Side chain by side chain: a minibinder for an rRNA methyltransferase

The starting design was a 91-residue minibinder that laid three helices against ribosomal RNA small subunit methyltransferase A.

Target sequence: MASIDGLPPLREVIRAHGLSAKKQLGQNFLLDLNLTAKIARLAGDLTNSDVLEVGPGPGGLTRGLLAEGARRVLAIEKDARCLPALAEVAAAWPGRLEVLNADALEVDVAARLTPPIRIVANLPYNVGTELLTRWLSSDWPPFWESLTLMFQKEVAERIVAKPGSKAYGRLALLSQWRTDPKIVLTLPPDAFTPPPSIHSAVVHFTRLEAPRHPADPKVLARVTAMAFNQRRKMLRSSLKGLVPDIETVLREAGIEPTQRAEEIPLEGFCALARRLAG

Starting design: MSYVEEVMEGMNPKQKVKYLKIVVKEKKLNYREVKSLYKEDKAKVKRNKGKVSKKTWEQQVKVAKKWKKLLISEKEQWKEAKEDLKEEKAK

This is the structural model for those sequences.
């Protein structure tokens, strides 16, 4: 399907360049160009945004981003085999795509792109949580306005999980403290080549101007790590010894000491973190 | 039953391997985070010996010991996830 940019369908691009996804690298390519255009639209209004794309592969999502009006795309790809295919995309969109063969963690993105900046990625699933954690733990506000990322469906469910569910934990709190994550699309395995054995989800994270609730980032991280280590324990037990009278501190934060971590909303953890910082 | 166990109900062996690889990575990240936090508290105890009240220093030691126990627990959880993955791959 070449209708969006005049380039061949992605299957032909893969064949012409001798590309195959490497399973040991976790590569699963998006082939359906209508789907990549849809994902690009779900990333927000691109016409006034620069985009960082991490792991473009042969350029399926890259083509969608450009066709949907991204001002500029900086595509960072570790797999050098993909560079010739990405060069063809760059040639079809003069001045709109820059491709780097690099590790995304080592590139100074803020020096290369102009705000507002959106990050979009089809990450290898074994890498995705690490990159997300890095971006969410940065100094606030970060250089980016939004993240649009693909995860295994079960990981996406952890990201958006609410108190009371077994999926609720440290990842949900980290994701929901300073962004508003939403699952915006679920993808069946056959959307990819090779198909993964599992369903995927697209999660859109909108950056918040300020945290939902004030807290020191390090204290919040400490409290949530300790609380969720043994998530089935009462908080008075899991947090015992953190301060001399943890039960009083919990009650002052509006938390019953007999509650478990998975029952406590984000505000409760932030309130607890504020009291422990004092 | 943990969330991990519930998610894997109904999965075939290939799906379980894929999911367990993600679980192993998450447990490793958790361990690394707790290790960093423990190192900070251990350094605080060393730095403050003789420089804060005895009561304050003893409380800091208790907190550091709590973090050490947490670190051991996180390391064991990561080890258990690796063993689960190895067992599932052998099927």
């Amino acid at each position: 399907m070449a209708s969006i940019d005049g380039l061949p369908p992605l299957r032909e691009v893969i064949r012409a360049h001798g590309l195959s996804a490497k399973k040991q690298l976790g590569q699963n390519f998006l082939l359906d160009l209508n789907l990549t255009a849809k994902i690009a639209r779900l990333a927000g209004d691109l016409t006034n945004s620069d985009v960082l794309e991490v792991g473009p592969g042969p350029g399926g999502l890259t083509r969608g981003l450009l066709a949907e009006g991204a001002r500029r795309v900086l595509a960072i790809e570790k797999d050098a085999r993909c560079l010739p295919a990405l060069a063809e995309v760059a040639a079809a969109w003069p001045g709109r795509l820059e491709v780097l063969n690099a590790d995304a963690l080592e590139v100074d993105v803020a020096a290369r792109l102009t705000p507002p900046i959106r990050i979009v990625a089809n990450l290898p699933y074994n890498v995705g949580t690490e990159l997300l954690t890095r971006w969410l733990s940065s100094d606030w506000p970060p250089f980016w306005e939004s993240l649009t990322l693909m995860f295994q469906k079960e990981v996406a469910e952890r990201i958006v999980a609410k108190p009371g569910s077994k999926a609720y934990g440290r990842l949900a709190l980290l994701s929901q403290w300073r962004t508003d994550p939403k699952i915006v699309l679920t993808l069946p395995p056959d959307a990819f080549t090779p198909p993964p054995s599992i369903h995927s989800a697209v999660v859109h994270f909108t950056r918040l101007e300020a945290p939902r609730h004030p807290a020191d980032p390090k204290v919040l991280a400490r409290v949530t790590a300790m609380a969720f280590n043994q998530r089935r324990k009462m908080l008075r037990s899991s947090l015992k010894g953190l301060v001399p009278d943890i039960e009083t501190v919990l009650r002052e934060a509006g938390i019953e000491p007999t509650q478990r971590a998975e029952e406590i909303p984000l505000e409760g953890f932030c309130a607890l973190a504020r009291r422990l910082a004092g | 039953m943990s969330y991990v166990e519930e998610v894997m109900e109904g999965m075939n062996p290939k799906q379980k391997v894929k999911y367990l690889k993600i679980v192993v990575k998450e447990k490793k990240l958790n361990y690394r985070e707790v290790k960093s936090l423990y190192k900070e508290d251990k350094a605080k105890v060393k730095r403050n010996k003789g420089k804060v009240s005895k009561k304050t220093w003893e409380q800091q030691v208790k907190v550091a010991k709590k973090w050490k126990k947490l670190l051991i627990s996180e390391k064991e959880q990561w080890k258990e996830a690796k063993e689960d993955l190895k067992e599932e791959k052998a099927k």

Helix 1 sat by the target's Glu154 and Lys166. Helix 2 ran from the target's Ser197 loop past Glu130, Arg158 and Arg170 to Arg222, forming salt bridges along the way. Helix 3 covered the target's Met226, Asn229 and the loop around Leu242. All structures and binding effects described here came from computation rather than measurement. Each round tested a mutation on the best design so far, called the baseline.

1. N30Y, in helix 2, left predicted binding about the same. The binder's asparagine had rested against the target's Arg170, and tyrosine did likewise. The larger ring found no new partner, and Asn30 stayed.

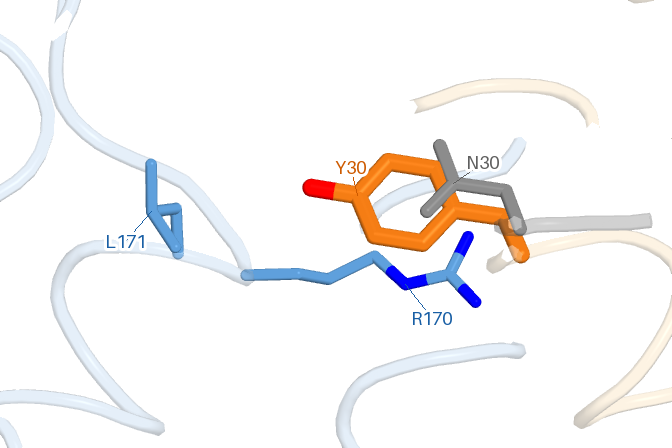
N30Y beside the target's Arg170 and Leu171, with the old side chain in gray, the new one in orange and target residues in blue. These views use one predicted model apiece and draw its polar contacts as dashes; the text counts only contacts that most of the models share.

2. D41E, late in helix 2, was strongly disfavored by the calculation. Asp41 had formed a salt bridge with the target's Arg222, whereas the glutamate variant could not be placed reliably on the target. The charge was unchanged, which suggests that an extra methylene group spoiled the fit.

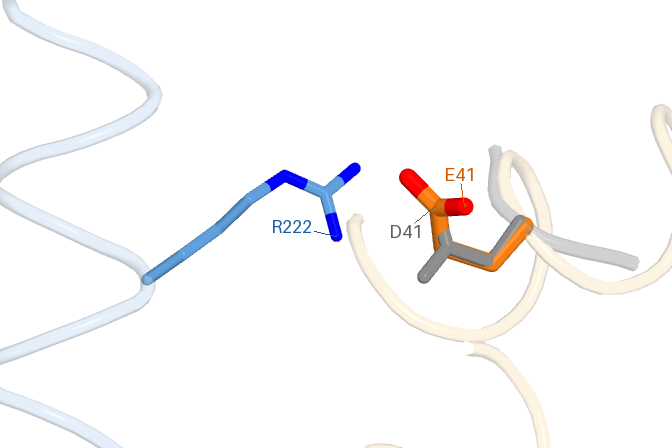
D41E near the target's Arg222, with the variant overlaid on the baseline pose.

3. L29K, in the middle of helix 2, gave a poorer predicted binder. Leucine had lain against the target's Thr129 and Glu130. Lysine might have paired with that glutamate, but the binder adopted a different pose, with Lys29 against the target's Arg11. Leucine's nonpolar surface may have helped hold the original arrangement.

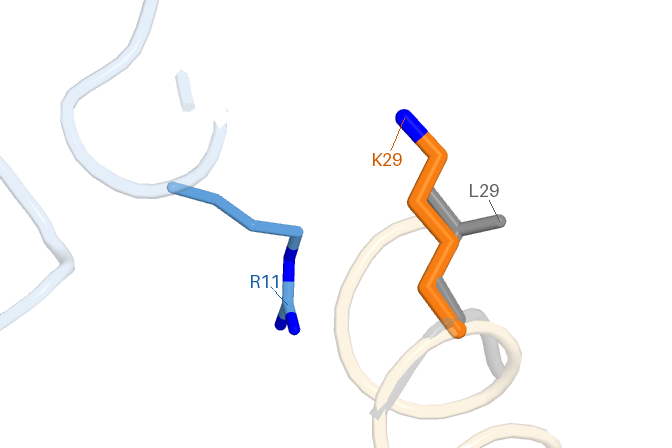
L29K and the target's Arg11, with the old binder overlaid on the new pose.

4. For Q15W, early in helix 2, the predicted effect was large and negative. Gln15 had nestled against the target's Ser197 and Ile198, hydrogen-bonding to the Ser197 backbone. With tryptophan, no dependable binding mode emerged. A rigid, mostly nonpolar ring probably suited this loop less well than a slim polar chain.

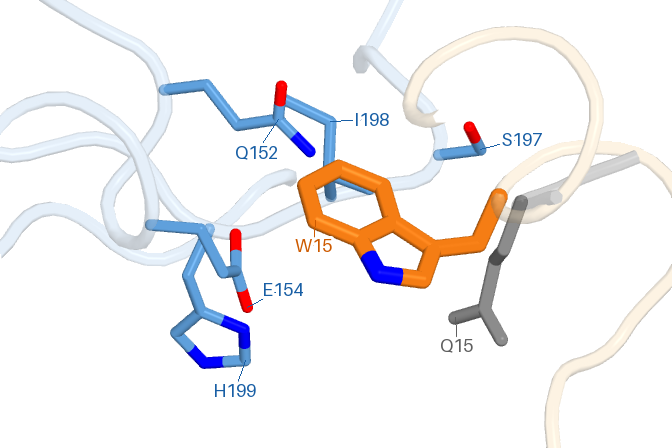
Q15W overlaid on the baseline pose, among the target's Gln152, Glu154, Ser197, Ile198 and His199.

5. E6M, in helix 1, produced a far poorer predicted binder. Glu6 had lain along the target's Lys166 and formed a salt bridge with it, while the variant's placement was uncertain. Methionine can offer similar packing but no charge, so losing the carboxylate was the likely cause.

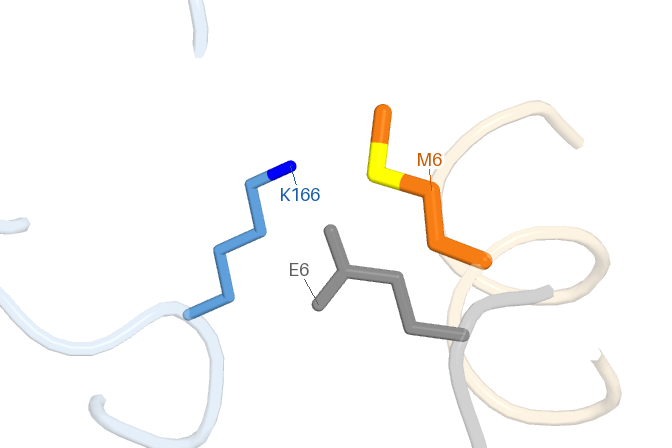
E6M by the target's Lys166, with the variant overlaid on the baseline pose.

6. E74Q, in helix 3, was disfavored by the calculation. Glu74 had made a salt bridge to the target's Arg170 and a hydrogen bond to its Asn229. The variant had no well-defined position on the target. Glutamine retains the shape and can still hydrogen-bond, which pointed to the charge as the useful feature.

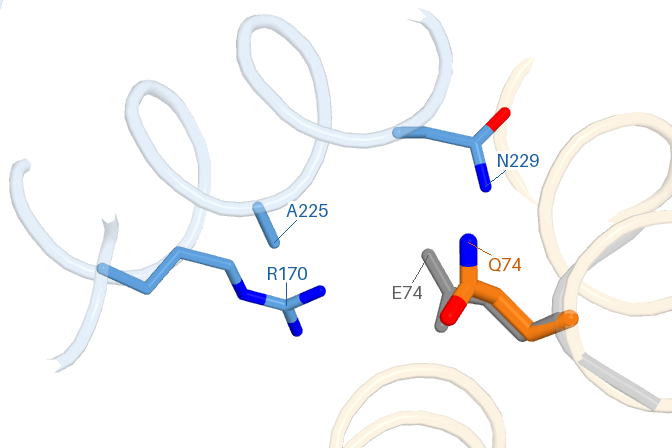
E74Q overlaid on the baseline pose, near the target's Arg170, Ala225 and Asn229.

7. Q15L had a strongly negative predicted effect. The glutamine's contacts with the target's Ser197 and Ile198 gave way to a complex too uncertain to interpret. Leucine is much smaller than tryptophan, so bulk alone seemed unlikely to explain both results, and the loop may prefer a flexible, polar neighbor. The starting design remained the baseline.

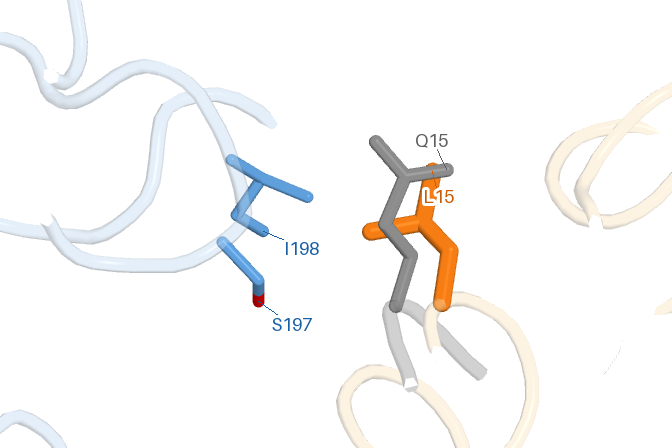
Q15L next to the target's Ser197 and Ile198.

8. L70V, in helix 3, gave a far better predicted binder and became the baseline. Leucine had touched the target's Ala225, Met226 and Asn229, and valine kept only Met226 and Asn229. Elsewhere, the binder's Lys18 met the target's Ile198, while its Glu40 lost a salt bridge to the target's Lys218. A shorter side chain may have let the helices seat more comfortably, though the contacts did not explain the size of the gain.

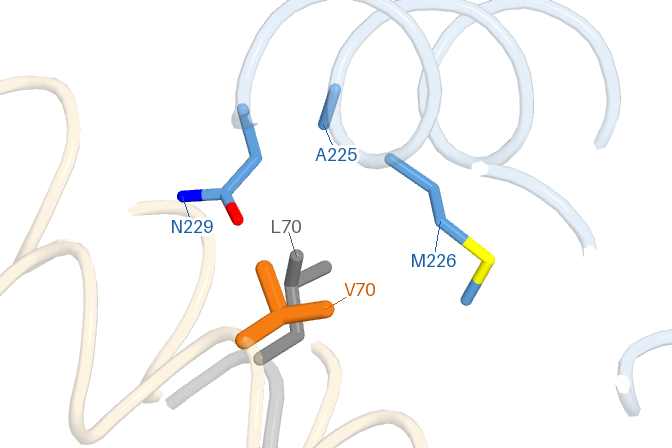
L70V facing the target's Ala225, Met226 and Asn229.

9. E26M, in helix 2, was heavily disfavored by the calculation. Glu26 had paired with the target's Arg158, and with methionine there the binder found no convincing placement. Removing the arginine's charged partner plausibly cost more than nonpolar packing could repay.

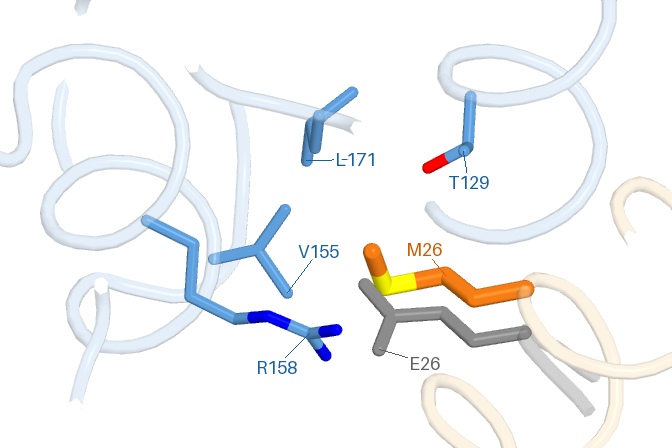
E26M among the target's Thr129, Val155, Arg158 and Leu171.

10. With K25N, also in helix 2, the predicted effect was positive. Lys25 had touched the target's Asn126 and formed a salt bridge with its Glu130. Asparagine gave up the bridge, stayed against Asn126 and hydrogen-bonded to that residue's backbone. A short, directed bond may have been worth more here than an ion pair on a long, mobile chain. The mutation joined L70V in the baseline.

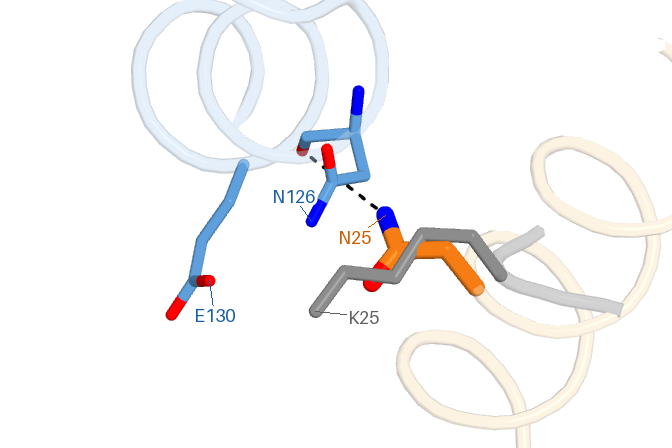
K25N beside the target's Asn126 and Glu130.

11. Y19L, in helix 2, was neutral in the calculation. Tyr19 had leaned on the target's Gln152 and hydrogen-bonded to its Arg158, whereas leucine touched its Glu154. The binder's Gln15 also lost its hydrogen bond to the target's Ser197 backbone. Either these bonds mattered little or the new packing offset them. Tyr19 was retained.

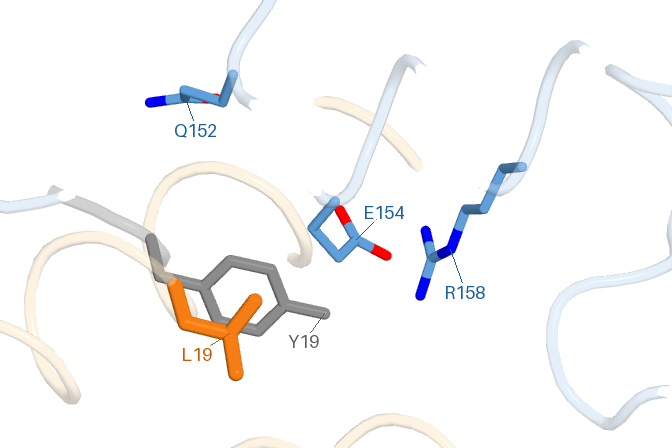
Y19L with the target's Gln152, Glu154 and Arg158.

12. L37F, in helix 2, was favored by the calculation and carried forward. Leucine had contacted the target's Arg222, and phenylalanine reached Ala221 as well. The binder's Ile22 and Gln59 also picked up contacts with the target's Val155 and Val243, respectively. The broad ring probably covered this stretch of target helix more fully.

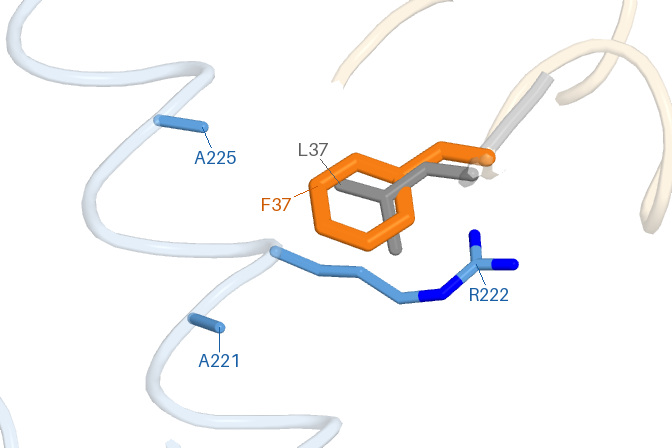
L37F against the target's Ala221, Arg222 and Ala225.

13. V63L, in helix 3, made no appreciable difference to predicted binding. Both side chains rested on the target's Leu242. The binder's Lys66 gained packing against the target's Lys240, but Gln59 lost its hydrogen bond to the target's Leu242 backbone, and Val70 parted from the target's Met226. These shifts apparently balanced out, and Val63 stayed.

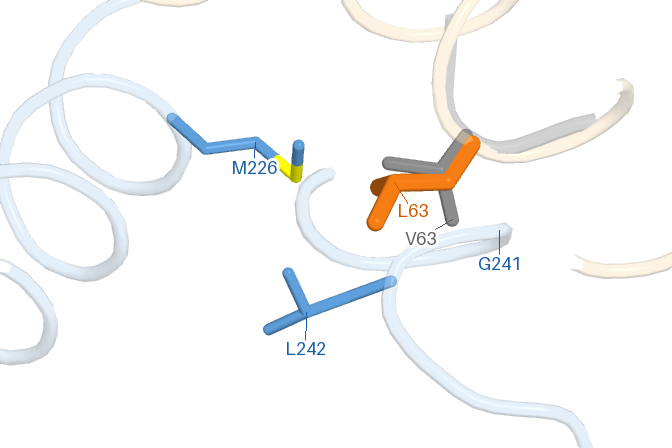
V63L near the target's Met226, Gly241 and Leu242.

14. K18M, in helix 2, gave neither a better nor a poorer predicted binder. In the baseline, Lys18 only grazed the target's Asn28, Gln152, Ser197 and Ile198. Methionine settled against Ile198, but this nonpolar contact seemed to add little, and the mutation was not kept.

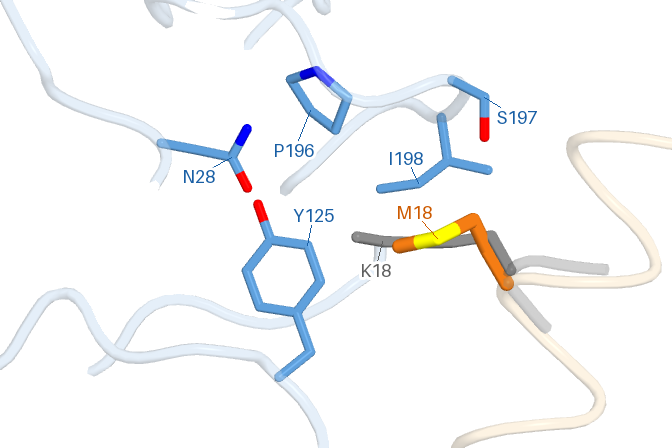
K18M among the target's Asn28, Tyr125, Pro196, Ser197 and Ile198.

15. The predicted effect of K18A was negligible, leaving the baseline unchanged. Alanine replaced lysine's glancing contacts with a faint brush against the target's Ser197 and Ile198. Since charged, nonpolar and very small side chains fared alike, this position probably contributed little.

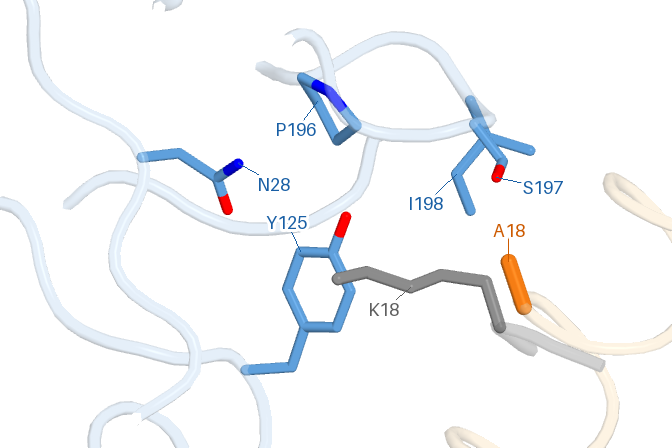
K18A with the target's Asn28, Tyr125, Pro196, Ser197 and Ile198.

The best design in the series carried K25N+L37F+L70V. It was a far better predicted binder than the start, and its interface was modelled with confidence.

Final design: MSYVEEVMEGMNPKQKVKYLKIVVNEKKLNYREVKSFYKEDKAKVKRNKGKVSKKTWEQQVKVAKKWKKVLISEKEQWKEAKEDLKEEKAK

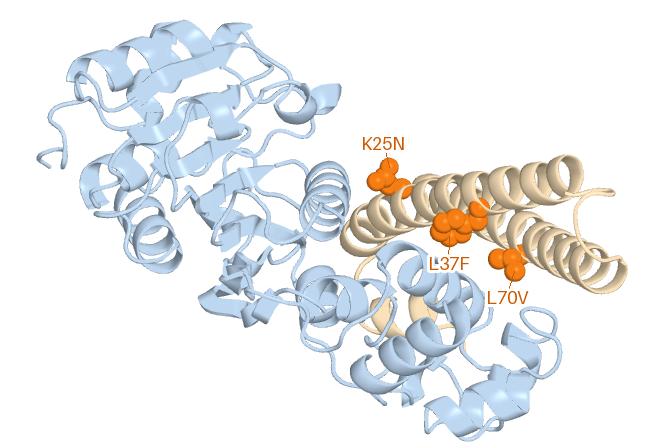
The whole final complex, with the target in pale blue, the binder in pale orange and the side chains changed by K25N+L37F+L70V as orange spheres.

Against this target, the predictions favored acidic binder residues facing its arginines and lysines: Glu26 opposite Arg158, the short Asp41 opposite Arg222, and Glu6 beside Lys166. The binder's Glu74 was also preferred to glutamine. Exact pairings could shift, since in the final model Glu6 bridged to the target's Arg232 and Glu74 kept only its hydrogen bond to the target's Asn229.

Around those charges, the predictions favored side chains sized to their sites: a compact valine at binder position 70 against the target's Met226, an aromatic ring at 37 over its Ala221 and Arg222, and a short amide at 25 for its Asn126 backbone. Binder positions 18, 19, 30 and 63 tolerated the alternatives tried. The changes to avoid, by these calculations, were neutralizing the binder's Glu6, Glu26 or Glu74, lengthening Asp41, putting lysine in place of Leu29, and trading Gln15 for a hydrophobic residue.